The binder covers a largely helical surface of a bacterial TIGR03085 family protein, where hydrophobic side chains lie among arginines and the edges run into loops. All structures and outcomes described here are computed predictions, plausible but untested by experiment.

Target sequence: MASGPPPYSPLRWLDRVANIHEMFVHHEDVRRAAGGWTPRALDDGTVGALRRLTRFFAPVLMPGVPARVALLETDGAVLARFGTGPGVTVTGAPGELLLFAFGRNDIRVEFSGNAEVVDAVRHAERRF

The starting design is a 64-residue minibinder: PNFPYTEEEAEEQAESVNKRMTKLMNKVHRKGGKMTEAERERLRRMTRRLMELLLLIQLIEAAQ

In silico complex, binder last:
Amino acid sequence: MASGPPPYSPLRWLDRVANIHEMFVHHEDVRRAAGGWTPRALDDGTVGALRRLTRFFAPVLMPGVPARVALLETDGAVLARFGTGPGVTVTGAPGELLLFAFGRNDIRVEFSGNAEVVDAVRHAERRF
Amino acid sequence: PNFPYTEEEAEEQAESVNKRMTKLMNKVHRKGGKMTEAERERLRRMTRRLMELLLLIQLIEAAQ
Repeated sequence: MASGPPPYSPLRWLDRVANIHEMFVHHEDVRRAAGGWTPRALDDGTVGALRRLTRFFAPVLMPGVPARVALLETDGAVLARFGTGPGVTVTGAPGELLLFAFGRNDIRVEFSGNAEVVDAVRHAERRF
Repeated sequence: PNFPYTEEEAEEQAESVNKRMTKLMNKVHRKGGKMTEAERERLRRMTRRLMELLLLIQLIEAAQ
């Protein structure tokens, strides 16, 4: 947990949250490249930011996905729905779902749906 | 804390920006996936706005 008292400054709060998706994704890329990785614990504030980033950016990153995709947290809560066509569910922790949205494959998520459609969703081009 | 929007107002604006970003990306996809410079700049501005709103929401929630 970063307990940053924000001295209230537009530049400082913008920096902190604007970097989370890039720092999280890049940091996880480095950590996972070493192999033998396990998911790291995250504080509630970071988890909340990851949820919002995933909810709002996953549809933007995967335009034209050939499936009706649902991103579910492990407790069944729906984080995002987007796309049209055959149904696919992707279930995992918010950080794993964010990594999925950014096109990473070495992640802990579960896919449910027709195998060919799941494969298409897993390999859909990400745009950003 | 003196925030420029309530949490509800910020969430509504974030949803509006998100819908416009999604429409732009679907349009780009329909025309073959190539973005013009104007479209890239518009996406960049909408992305920045969305990030600002999400940061604001996080700060509002942290202050409660």

Two binder helices meet the target. Helix 1 runs across target F56, V60 and P63, while helix 2 lies against target W13, L14, R52, F56 and F57. Each variant is made from, and compared with, the best design so far, called the parent sequence.

Swapping in L54M is predicted to leave the design a weaker binder. In helix 2, the leucine rests against target R52 and F56. The longer methionine meets target L53, F56 and F57 instead, and the binder shifts, gaining contacts along helix 1 while helix 2 loses touch with target W13 and F128. That rearrangement may be the cost here, and the leucine stays.

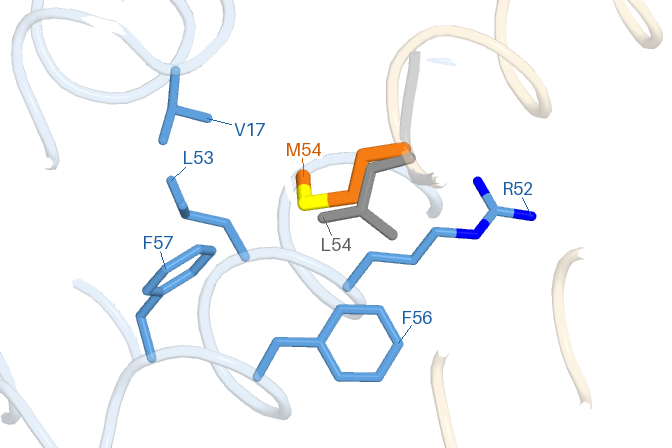
L54M near target R52, L53, F56 and F57, with the old binder laid onto the new pose, the old side chain gray, the new one orange and target residues blue. Only one of the repeated predictions is pictured each time, with dashes for its possible hydrogen bonds; the description keeps to bonds found in a majority of the models.

For E11Y, the predicted verdict is a greatly improved binder. The glutamate in helix 1 has no lasting partner, whereas tyrosine lies against target R52 and F56. Its broad ring probably suits both the neighboring phenylalanine and the flat end of the arginine. The pose adjusts, bringing binder M21 and M25 to target F128 and R127 and drawing binder L55 away from target W13 and V17. This variant becomes the parent sequence.

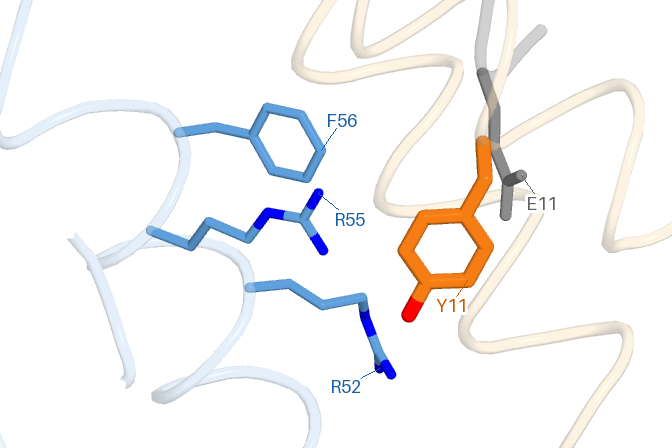
E11Y beside target R52, R55 and F56.

Y11F weakens predicted binding. Phenylalanine still reaches target R52 and F56, but binder M25 loses target R127 and binder L54 loses target L53, while binder N26 gains a hydrogen bond to the backbone of target G64. The tyrosine hydroxyl seems to matter, although the contacts at this position do not show why. Tyrosine is kept.

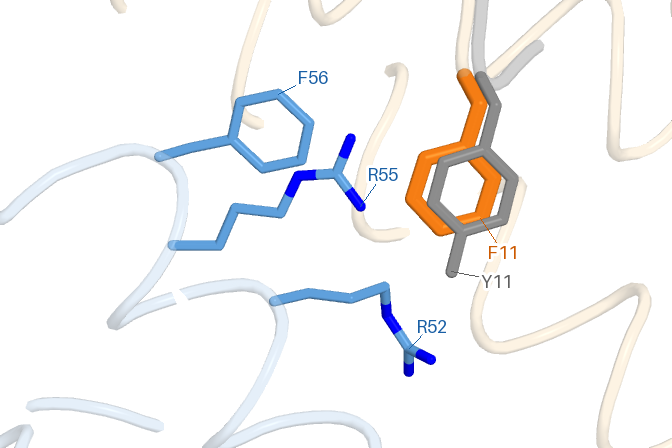
Y11F with target R52, R55 and F56.

Introducing R44Q is expected to leave the design about as good a binder. Neither side chain at this helix 2 position makes a persistent contact with the target, so losing the charge probably disturbs little. The parent sequence is unchanged.

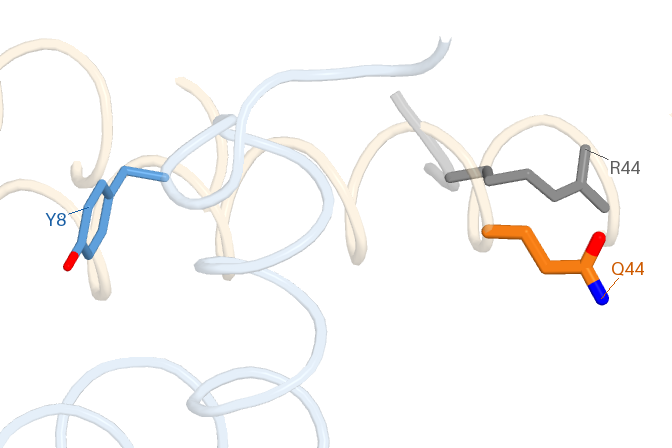
R44Q shown with target Y8.

The computed verdict on T22V is an improved binder. Threonine in helix 1 only grazes target P59 and V60, while valine settles against both. The two side chains have similar shapes, but valine carries a methyl in place of the hydroxyl, which likely fits this nonpolar patch better. T22V joins E11Y in the parent sequence.

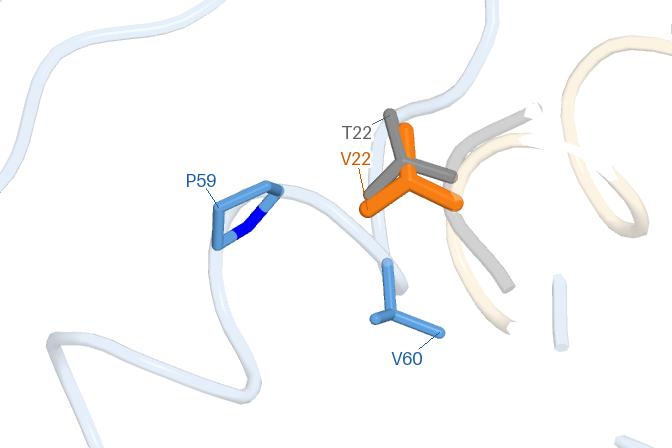
T22V next to target P59 and V60.

E15R+R40G+L54I greatly weakens predicted binding. In the parent sequence, binder E15 forms a salt bridge with target R55 and leans on target F56, binder R40 skims target P10, and binder L54 sits among target R52, L53 and F56. The variant cannot be placed reliably on the target. Charge repulsion at position 15, a helix loosened by glycine and altered branching at position 54 could each contribute. None is carried forward.

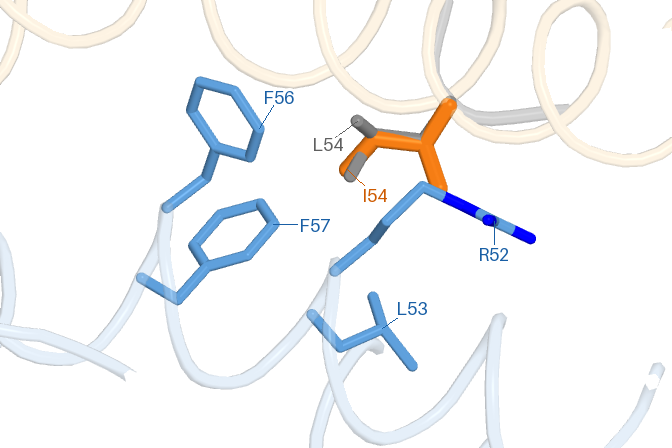
L54I among target R52, L53, F56 and F57, with the variant laid onto the earlier pose.

Swapping in E15Q+M35V+L54K is predicted to leave a far weaker binder. Again no dependable pose emerges. Glutamine removes the charge that pairs with target R55, and lysine brings a charge to the spot beside hydrophobic target L53 and F56. Binder M35, a loop residue without a regular target partner, is a less obvious suspect. The parent sequence stands.

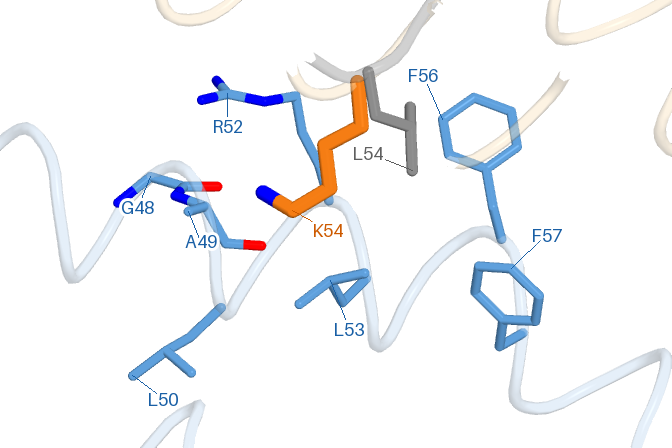
L54K near target R52, L53, F56 and F57, with the variant superimposed on the earlier pose.

For E15Q alone, the modelled verdict is a severely impaired binder. Glutamine still touches target F56, but the salt bridge to target R55 disappears, as does a hydrogen bond from binder Q58 to the backbone of target G45. Because glutamine is nearly the size of glutamate, the negative charge appears to be what counts. This mutation could be enough to explain the preceding variant, though that does not clear its companions. Glutamate is retained.

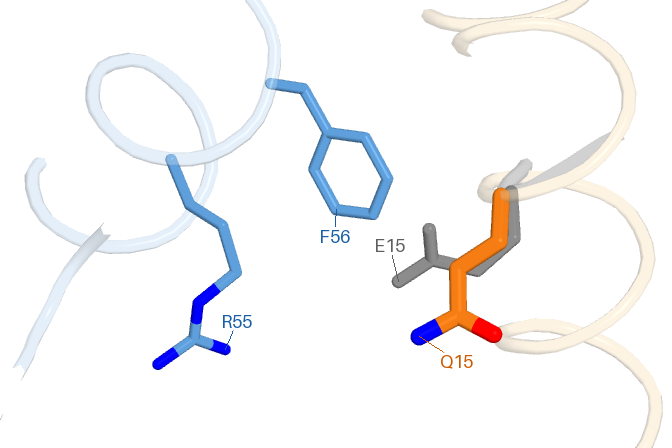
E15Q beside target R55 and F56.

N18S has essentially no effect on predicted binding. Like asparagine, serine in helix 1 lies against target F56 and hydrogen-bonds to its backbone. The smaller polar side chain apparently does the same job, and the parent sequence keeps asparagine.

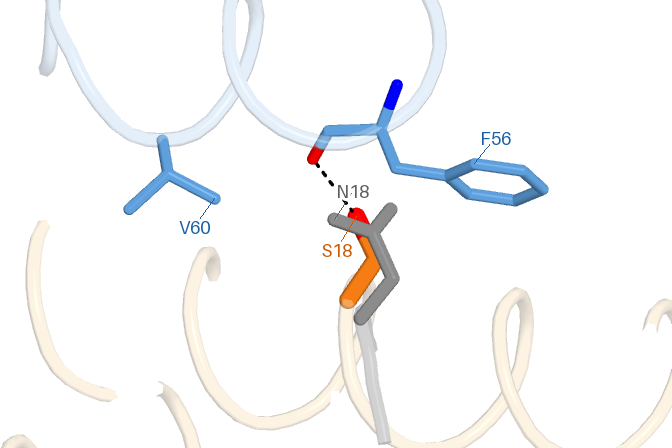
N18S with target F56 and V60.

Putting R44Q into the present parent sequence is expected to leave an equally good binder. The arginine now rests on target W13, which glutamine only brushes. That contact seems to contribute little, and the mutation is not adopted.

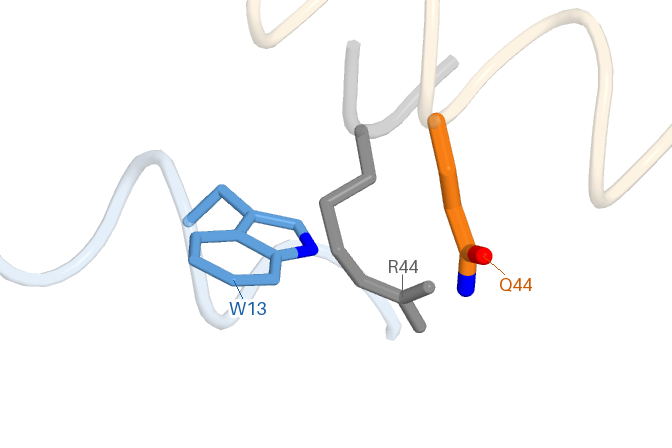
R44Q next to target W13.

The predicted verdict on M25R+G32R+R40K is a badly impaired binder. Binder M25 contacts target P63. Arginine there also reaches target V60, R127 and F128 and hydrogen-bonds to the backbone of R127, but it brings its positive charge close to that arginine's own. The other mutations give up glancing contacts with target R127 and P10, while binder M51 gains target A18 and binder R44 loses target W13. Repulsion may outweigh the added contact, although M25R is not tested alone. The variant is dropped.

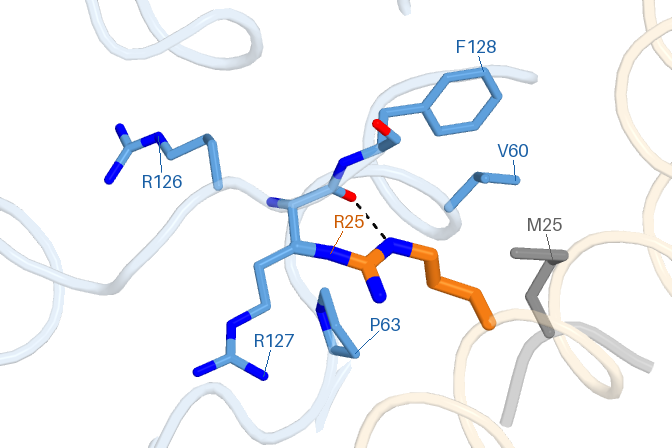
M25R among target V60, P63, R127 and F128.

M21E+H29K+L54Q sharply weakens modelled binding. In the parent sequence, binder M21 covers target V60, binder H29 lies over target P63 and G64, and binder L54 meets target R52, L53 and F56. The variant's placement is too uncertain to read contacts from. Putting charged or polar groups on these mostly nonpolar surfaces probably costs them their water with little in return. The parent sequence remains.

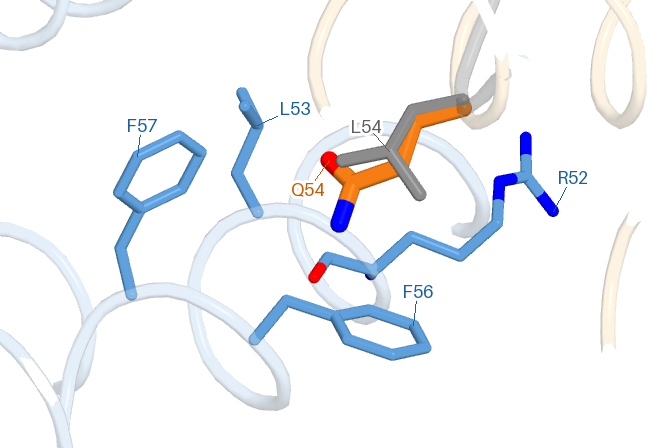
L54Q near target R52, L53, F56 and F57, with the variant laid onto the earlier pose.

Swapping in N26K+G33S+M46L is predicted to leave the design a stronger binder. Asparagine in helix 1 only skirts target P63 and G64, whereas lysine lies against P63, plausibly using the hydrocarbon part of its side chain. Binder loop position 33 grazes target R127 before and after, and position 46 in helix 2 stays off the interface. Binder R44 loses target W13. The lysine contact or a steadier binder fold might explain the gain, but no single mutation can take the credit. All three enter the parent sequence.

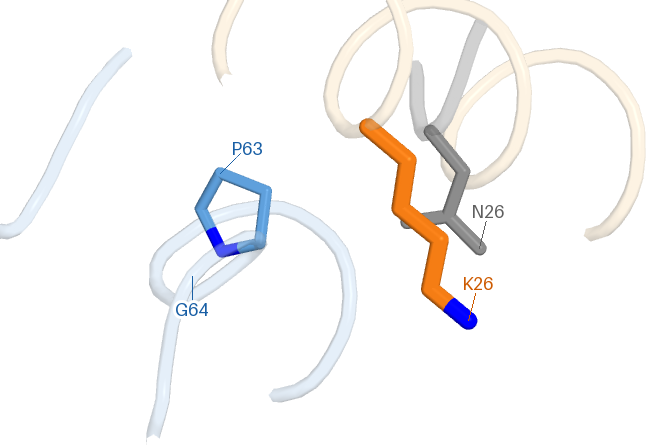
N26K beside target P63 and G64.

For L54M on this parent sequence, the computed verdict is an equivalent binder. Methionine keeps the leucine's contacts with target R52 and F56 and adds target L53. In the starting design the same mutation shifts the pose and fares worse, so the mutations acquired since may help hold the binder in place. With no clear gain, leucine stays.

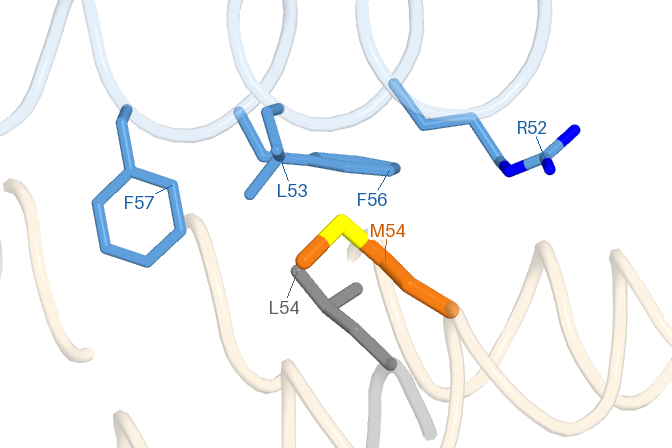
L54M with target R52, L53, F56 and F57.

A14W+M21F+E52R greatly weakens predicted binding. The small binder A14 sits directly against target F56 and binder M21 against target V60, while binder E52 has no stable partner. No trustworthy pose is found for the variant. Bulky rings may crowd the closely fitted face of helix 1, though their effects cannot be separated from the charge reversal. These mutations are set aside.

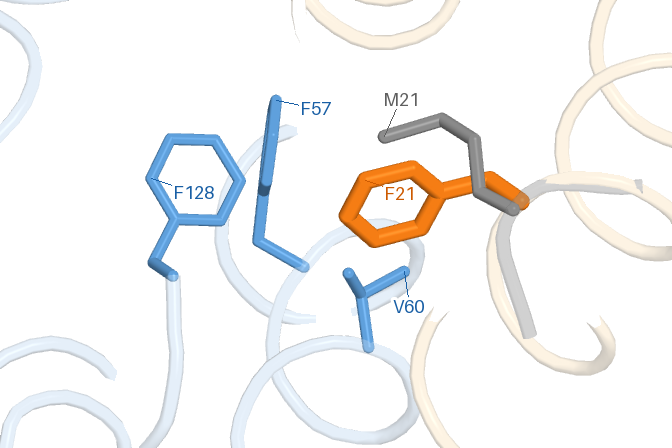
M21F near target F57, V60 and F128, with the variant overlaid on the earlier pose.

Introducing N18L+V22I+V28Y is expected to leave a much weaker binder. Beforehand, binder N18 contacts target F56, binder V22 fits against target P59 and V60, and binder V28 just reaches target R127. Afterward, the binder has no well-defined position. Every mutation adds bulk to helix 1, and leucine also removes a polar group, so crowding is a reasonable but unproven explanation. The parent sequence is retained.

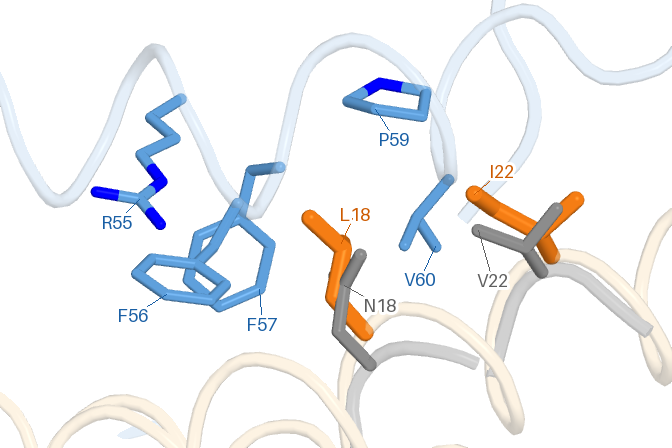
N18L+V22I near target F56, P59 and V60, with the variant laid onto the earlier pose.

The modelled verdict on E52D is an equivalent binder. Neither acid at this helix 2 position engages the target consistently, and shortening the side chain while keeping its charge probably changes little. Glutamate stays.

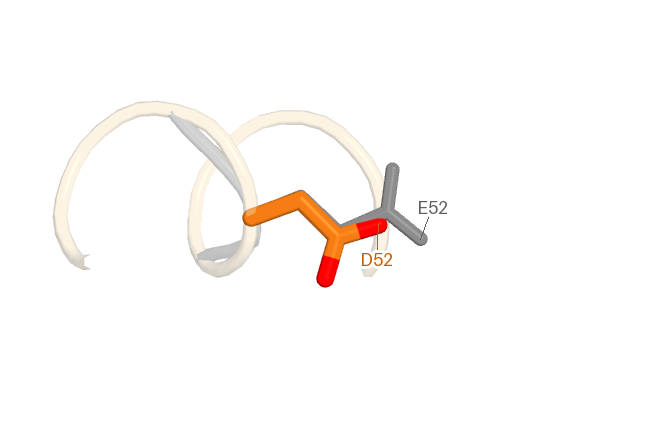
E52D, with the old binder laid onto the new pose and no target residue near enough to draw.

R48F+M51Y+Q58T weakens predicted binding. Binder M51 nestles among target V17, L53 and F57, and tyrosine trades these for target H21. Threonine at binder position 58 keeps the hydrogen bond to target R52 but loses the one to the backbone of target G45. Phenylalanine at binder position 48 gives up the arginine's faint contact with target L14 and V17. Leaving the hydrophobic cluster and losing the hydrogen bond may both hurt, and the variant is not kept.

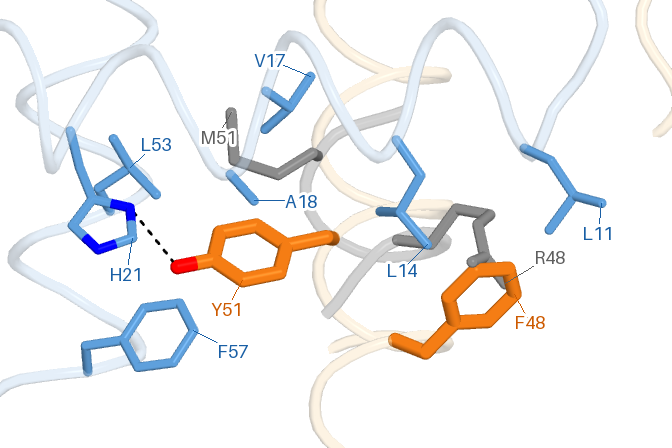
R48F+M51Y with target L14, V17, H21, L53 and F57.

Swapping in M21E is predicted to leave the design a far weaker binder. Methionine lies against target V60, and with glutamate the binder can no longer be positioned with confidence. A carboxylate is probably costly to bury against valine. This mutation may also account for much of the loss with M21E+H29K+L54Q, although the parent sequence differs. Methionine stays.

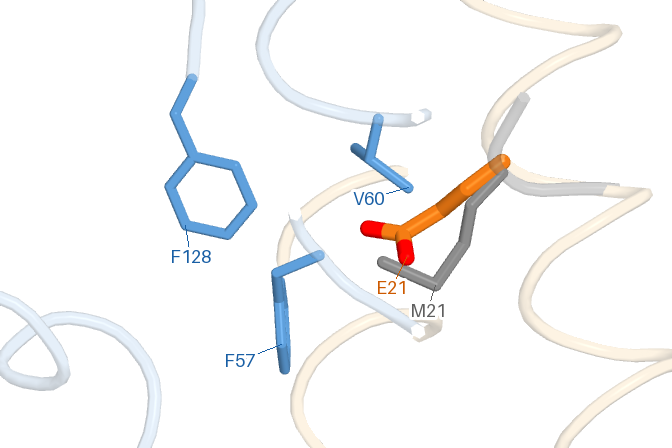
M21E near target F57, V60 and F128, with the variant superimposed on the earlier pose.

The best design overall carries E11Y+T22V+N26K+G33S+M46L. It is predicted to bind far better than the starting design, and its interface is modelled with confidence.

Final sequence: PNFPYTEEEAYEQAESVNKRMVKLMKKVHRKGSKMTEAERERLRRLTRRLMELLLLIQLIEAAQ

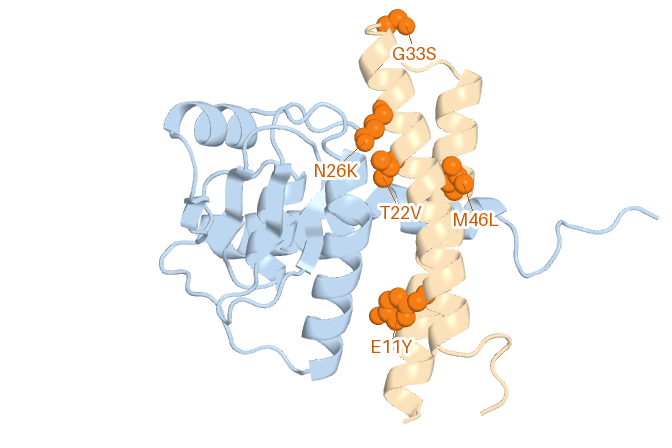
The whole final complex, with the target pale blue, the binder pale orange and the side chains that differ from the start as orange spheres.

The predictions favor a binder that surrounds target F56 and pairs with the arginines beside it. On helix 1, that means tyrosine rather than phenylalanine at position 11 and a negatively charged glutamate at 15, facing target R55. Binder position 14 is a close-fitting alanine, and 18 accepts a small polar residue, asparagine or serine. The patch at target P59 and V60 favors nonpolar partners, with methionine at binder position 21 and valine at 22. Binder M25, K26 and H29 cover target P63, though the lysine is supported only together with G33S+M46L.

On helix 2, the favored design places methionine 51 against target V17, L53 and F57, and leucine 54 against target R52 and F56, where methionine is tolerated only in the later background. Binder Q58 and E61 supply polar partners for target R52, while binder positions 44 and 52 accept the mild changes tried. The clearest things to avoid are removing the charge at binder position 15 and introducing a negative one at 21. Less certainly, because the evidence comes from combined mutations, the predictions also disfavor extra bulk along the contact face of helix 1, an arginine at binder position 25 near target R127, tyrosine at 51, and polar or charged side chains at 54.